# Side-chain substitutions in a minibinder against the InsJ-like helix-turn-helix protein

The target was the insertion element IS150 protein InsJ-like helix-turn-helix domain-containing protein from an unclassified Lactococcus.

Target sequence: MRSFLMVKYSYELKRQVIQDYLEGLGGYKKLAQKYGLPTKSIILQWLNVYEYYGFEGLKRKRKKRTYSREFKLNAVEYYLSKDISYCEAANQLDIDAPTLLTAWVLKYNKYGTNAFRNNGKRQL

Starting minibinder sequence: SPALARVARRLVRIDRRRYKRFVAANGGSISDEQEEAFHRRQARRIKAIMAEARRFVRLHGHHHHQ

The predicted pose of the binder on its target:
């Protein structure tokens, strides 16, 4: 859905639309109008996902990421070299949450370049 | 319930296929009136099948293992 790719619809909305469909409360266009969706194509996309993966496929999926030691060090050094917020840095570096970067910076401040060694398993 | 979820997903698959065939049979484009009529018919079918699936799950919930 190109025109709304920057707008993320909640799982609860998607679930309710599909439940209404399964209860026979309307077709694609009627449900799009009911829930204020810009086109019925959005619902068709959700139904396609639902067909193959059920409701679990409609949840916003953050791929569970593990970050390498080198990536974390580079991210911290990037942040420290720029006068930007944690949120801005996390967005620029495609880090899932600013709180991850916050935690990495705290570790780096405490342990320096040894902050993310795997021997002690003190990683996020 | 896993059985109900399986039925619901199959219904969605079948309904999507029926919709595509309906649109194709009408030259690749349908009016709003045609679309609502299609979905009104499918709503009756979906309701009936889901009601039967729920009844089936209730009946077999008492005799699951023999």

All structures and binding effects described here were computed rather than measured, and they may be mistaken.

## 1. A24R, H39S and A43Q

With A24R, H39S and A43Q in the starting binder, computed binding went up. A43, in binder helix 2, had rested against target G24. The longer Q43 also reached target G26 and G27 and hydrogen-bonded to the backbone of target Y21, L25 and G26. Binder S39 only grazed target G27, where H39 had packed, and binder position 24 had no stable contact before or after.

An amide suits the exposed backbone of a glycine-rich loop, so Q43 was a plausible contributor, although it was not tested alone. This mutant became the current lead.

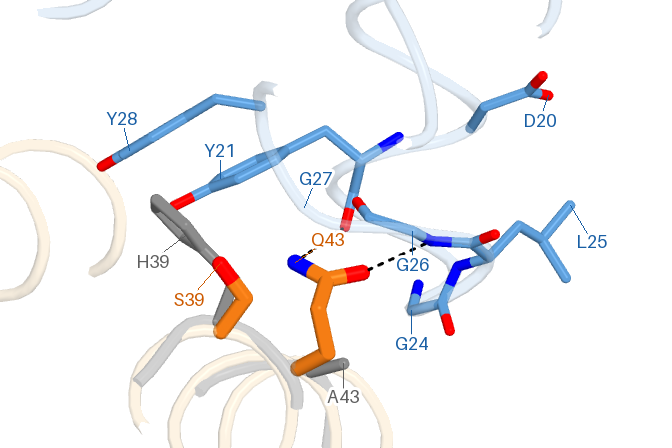
A43Q and H39S beside target Y21 and G24 to Y28, with the old binder laid onto the new pose; old side chains are gray, new ones orange and target residues blue. In every panel, a dashed line is a polar contact in that particular model; only those that persist from model to model count as bonds in the text.

## 2. D15N and K47R

Adding D15N and K47R gave a better predicted binder than the current lead. N15, in helix 1, kept the aspartate's hydrogen bond to target Y21 without its charge. K47 had lain against target E23, whereas R47 met target G24 and hydrogen-bonded to its backbone. Binder Q43 lost its contacts with target Y21 and G27.

The gain may have come from the new backbone bond, from removing a charge at the interface, or from both. Both substitutions were carried forward.

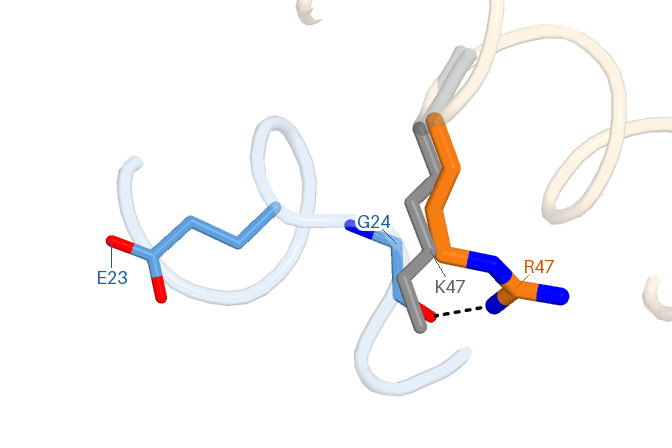
K47R with target E23 and G24.

## 3. R9V and E35H

R9V with E35H was strongly disfavored by the calculation, and the mutant could not be placed reliably on the target. In the current lead, R9 lay against target Y50 and hydrogen-bonded to the backbone of E51 and Y52, while binder E35 formed a salt bridge with target K40. A valine side chain cannot donate hydrogen bonds and histidine lacks the negative charge, so either loss could have mattered. Neither substitution was kept.

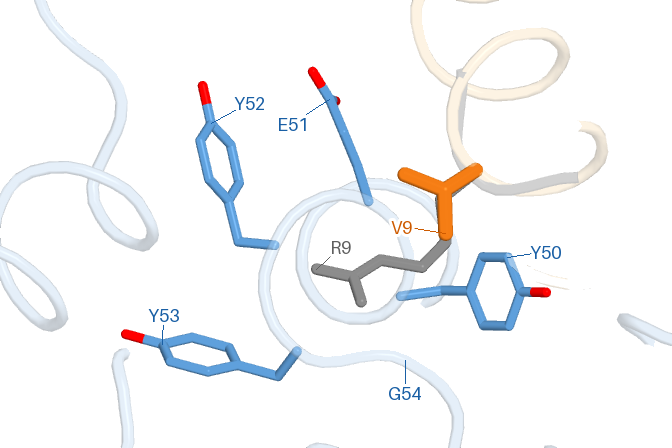
R9V with target Y50 through G54.

## 4. R16K

R16K left predicted binding essentially unchanged. Lysine preserved the hydrogen bond to target N48 and the salt bridge with E51, but gave up arginine's packing against target L47 and N48. Binder R9 gained contact with target E51. The two long, positive side chains seemed roughly interchangeable here, and the current lead stayed as it was.

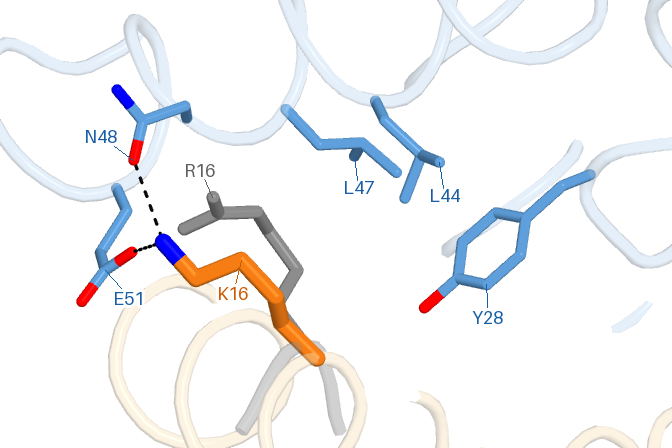
R16K among target Y28, L44, L47, N48 and E51.

## 5. R9F and R47E

When R9F and R47E were combined, computed binding went down sharply. F9 packed against target Y50, E51 and G54 but lacked arginine's backbone hydrogen bonds. E47 lost the bond to target G24 and merely brushed target E23, a like charge.

New contacts from binder R13 to target E51 and from binder Y19 to target L44 did not compensate. Losing either arginine's hydrogen bonding may have been costly, and the mutant was dropped.

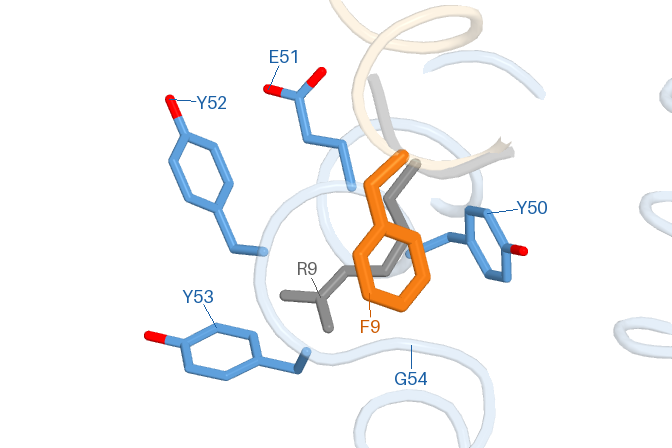
R9F with target Y50 through G54.

## 6. Y19R, E35S and Q42R

The mutant carrying Y19R, E35S and Q42R was a much poorer predicted binder, with no dependable bound arrangement, and was not retained. Binder Y19 had packed against target Y28, and both Y19 and E35 had engaged target K40. Binder Q42 had lightly touched target Y21 and Y28. Removing an acid and adding arginines might have repelled target K40, but the individual effects could not be separated.

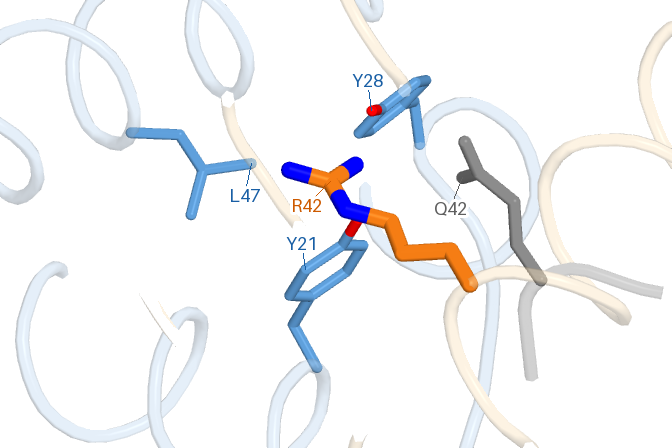
Q42R near target Y21, Y28 and L47, with the mutant laid onto the earlier design's pose.

## 7. R13K and E35D

After R13K and E35D, predicted binding was about the same. K13 leaned on target E51 as arginine had. The shorter D35 no longer packed against target K40 but kept the salt bridge, suggesting that charge mattered more than length at this position. The current lead retained R13 and E35.

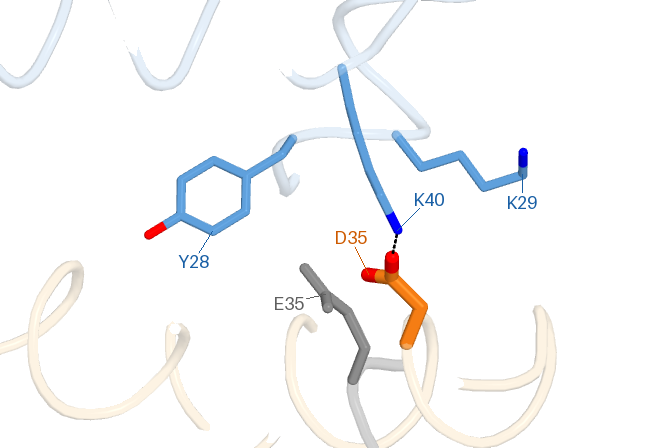
E35D with target Y28, K29 and K40.

## 8. I46Y

I46Y was predicted to diminish binding severely. The isoleucine, in helix 2, had nestled against target Y21 and L22, whereas the tyrosine mutant yielded no trustworthy complex. A large ring with a polar tip probably did not fit a space suited to a compact hydrophobic side chain. I46 stayed.

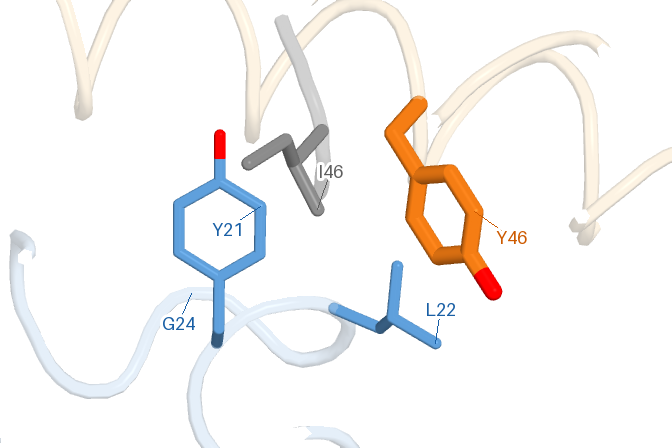
I46Y with target Y21, L22 and G24.

## 9. R9L, V12A and Y19D

Together, R9L, V12A and Y19D greatly reduced predicted binding and left the binder's placement uncertain. Leucine could not reproduce R9's bonds to the target backbone. Alanine offered less surface than V12 had presented to target Y21, L47 and Y50, and aspartate lacked the ring that Y19 had laid against target Y28. Any of these helix 1 changes could have been responsible, and none was kept.

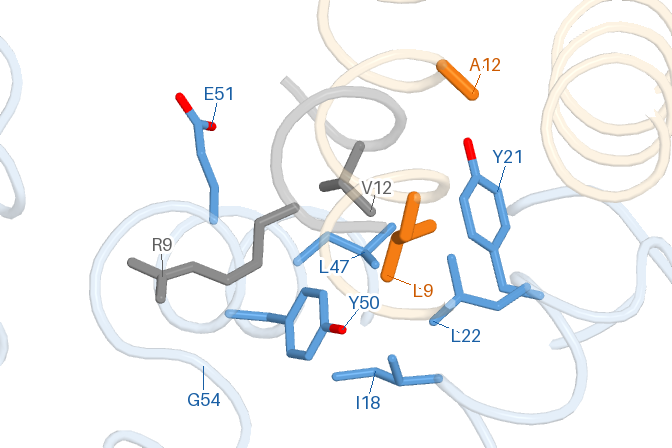
R9L and V12A near target Y21, L47, Y50 and E51, with the mutant laid onto the earlier design's pose.

## 10. S39D and Q42K

With S39D and Q42K, computed binding went far down. Binder D39, like serine, only skimmed the target around G27. K42 pressed against target Y21, which glutamine had just grazed, and binder N15 lost its hydrogen bond to that tyrosine. The lysine may have disturbed the polar contacts around target Y21, though a cost from D39 could not be excluded. The current lead stood.

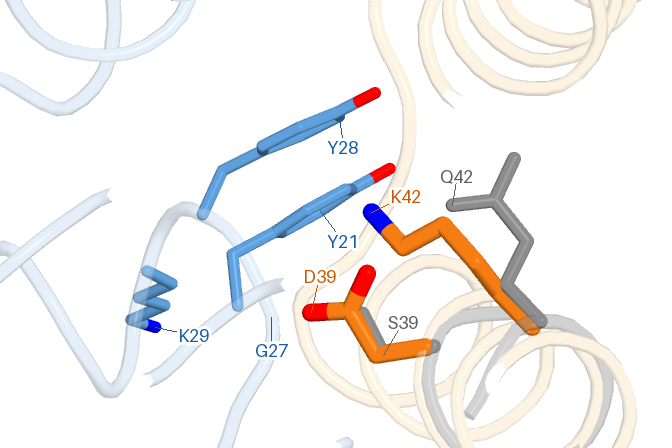
Q42K and S39D with target Y21, G27, Y28 and K29, with the old binder laid onto the new pose.

## 11. E36R and S39A

E36R plus S39A was neither favored nor disfavored by the calculation. Reversing the charge at binder position 36 removed a salt bridge with target K30, and A39 remained at the fringe of target G27. Binder Y19 gained contact with target L44, as did binder E35 with target K29. The lost salt bridge appeared dispensable, as solvent-exposed ones often are. The substitutions were not carried forward.

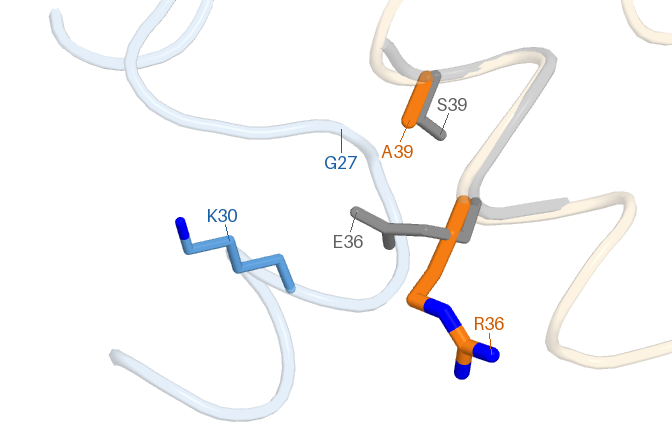
S39A and E36R with target G27 and K30.

## 12. V12L

V12L alone made a far poorer predicted binder, for which no reliable binding geometry emerged. Valine had sat among target Y21, L47 and Y50. Leucine is also hydrophobic, but it is one carbon larger and branches farther from the backbone, so the site probably demanded a particular shape. The current lead kept V12.

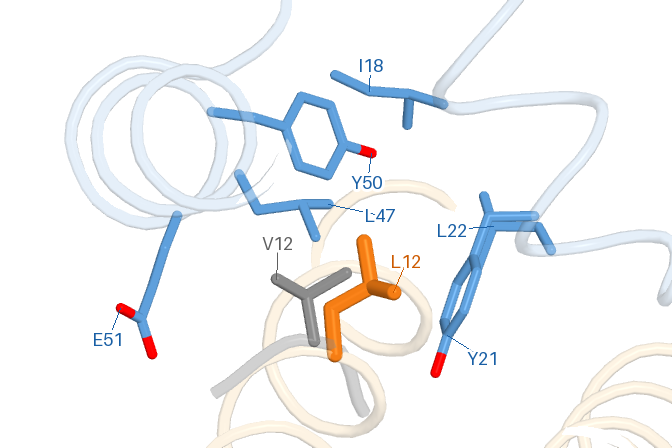
V12L among target I18, Y21, L22, L47, Y50 and E51.

## 13. Y19M

Y19M reduced predicted binding by a wide margin. Tyrosine had packed against target Y28 and hydrogen-bonded to target K40, whereas methionine made no lasting contact. Binder Q43 gained packing against target Y21 and G27, which was not enough. A flexible chain apparently could not replace the ring and its hydroxyl, and Y19 remained.

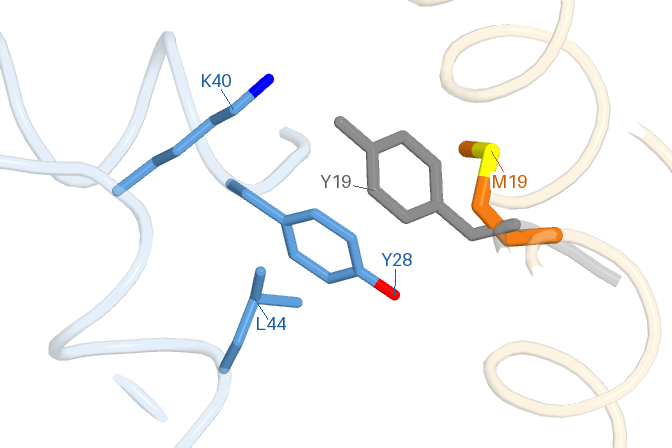
Y19M with target Y28, K40 and L44.

## 14. R16L

R16L was predicted to boost binding. Leucine kept the packing against target L47 and N48 while giving up the hydrogen bond to N48 and the salt bridge with E51. Binder R9 and V12 gained contact with target E51, and binder Y19 with target L44, although binder A8 lost target Y50.

Arginine and lysine had performed alike here, so their polar bonds may not have repaid the cost of partly burying a charge. A compact nonpolar residue perhaps let helix 1 settle more closely. This mutant became the current lead.

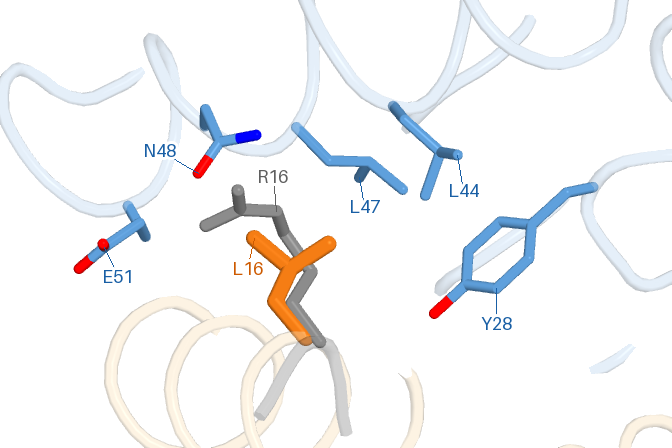
R16L among target Y28, L44, L47, N48 and E51.

## 15. A8M and M50H

On adding A8M and M50H, computed binding went down. Binder M8 rested on target L22 as alanine had, and binder H50, like methionine, made only glancing contact with the same residue. The contacts did not explain the decline, and the mutant was set aside.

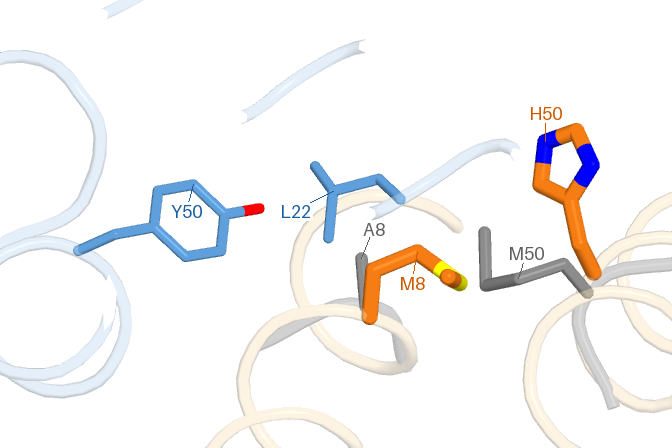
A8M and M50H with target L22 and Y50, with the old binder laid onto the new pose.

## 16. R9N, Q42Y and R47L

The combination of R9N, Q42Y and R47L was heavily disfavored by the calculation and gave no well-defined complex. In the current lead, R9 bonded to the backbone of target E51 and Y52, Q42 now hydrogen-bonded to target Y21 and Y28, and R47 bonded to the backbone of target G24. Asparagine may have been too short, tyrosine too bulky or leucine too nonpolar for these roles. All three substitutions were discarded.

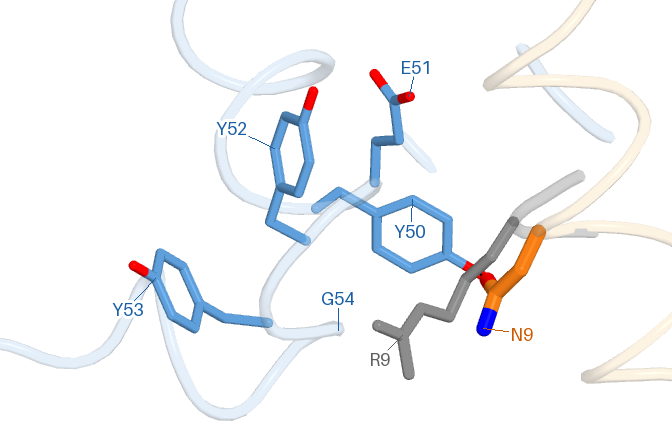
R9N with target Y50 through G54.

## 17. L16E and I46K

With L16E and I46K, predicted binding was sharply reduced. E16 still touched target L47, lost N48 and hydrogen-bonded to Y28. K46 stayed against target Y21 and bonded to its backbone, but lost L22. Meanwhile, binder N15 and Q42 lost their hydrogen bonds to the target tyrosines.

Putting charges at hydrophobic positions probably cost more than the new bonds returned, though neither substitution was isolated. The current lead was kept.

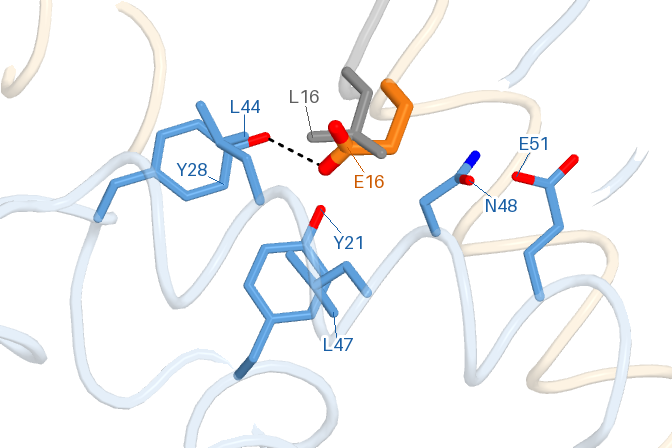
L16E among target Y21, Y28, L44, L47, N48 and E51.

## 18. V12K and R13H

V12K with R13H was predicted to diminish binding greatly, and the binder had no convincing position on the target. V12 had fitted against target Y21, L47, Y50 and E51, and R13 against E51. A long, charged lysine seemed a likely misfit where even leucine had been disfavored, although H13 could have contributed. Neither substitution was adopted.

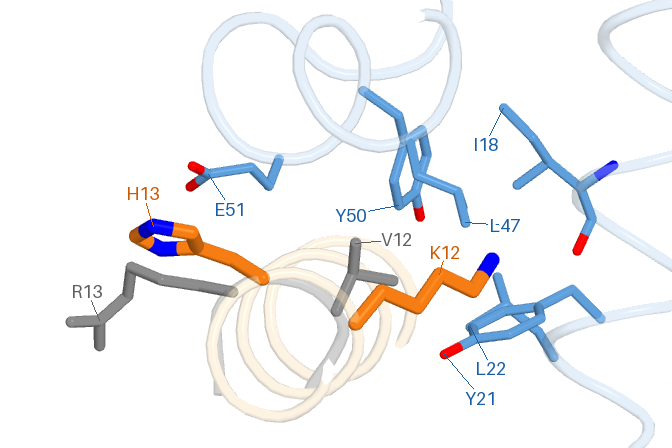
V12K and R13H near target Y21, L47, Y50 and E51, with the mutant laid onto the earlier design's pose.

## The final design and the target's preferences

The best design overall was mutant 14, carrying D15N, R16L, A24R, H39S, A43Q and K47R. It was a far better predicted binder than the starting design, and its interface was modelled with confidence.

Final sequence: SPALARVARRLVRINLRRYKRFVRANGGSISDEQEEAFSRRQQRRIRAIMAEARRFVRLHGHHHHQ

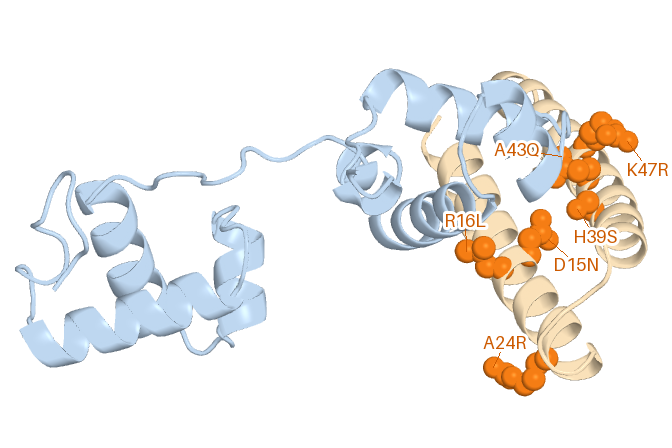
The whole final complex, with the target pale blue, the binder pale orange and side chains that differ from the start as orange spheres.

The predictions favored a closely fitted hydrophobic center. Binder V12 sat against target Y21, L47 and Y50, binder L16 against target L47, and binder I46 against target Y21 and L22. Binder Y19 supplied a ring for target Y28 and L44 and a hydroxyl for K40. Single substitutions supported each of these four choices.

Around that center, the favored designs offered hydrogen bonds, although the evidence came from combined substitutions. Binder R9 reached the backbone of target E51 and Y52, while binder Q43 and R47 engaged the backbone of the target's G24 to G26 loop. Neutral amides at binder positions 15 and 42 met target Y21, and an acid at binder position 35 paired with target K40. The salt bridges from binder positions 16 and 36 appeared expendable.

The predictions argued against larger side chains at binder positions 12 and 46, charges in the hydrophobic center, and loss of the tyrosine at 19. More tentatively, they disfavored a positive charge at 42 and replacement of the arginines at 9 and 47.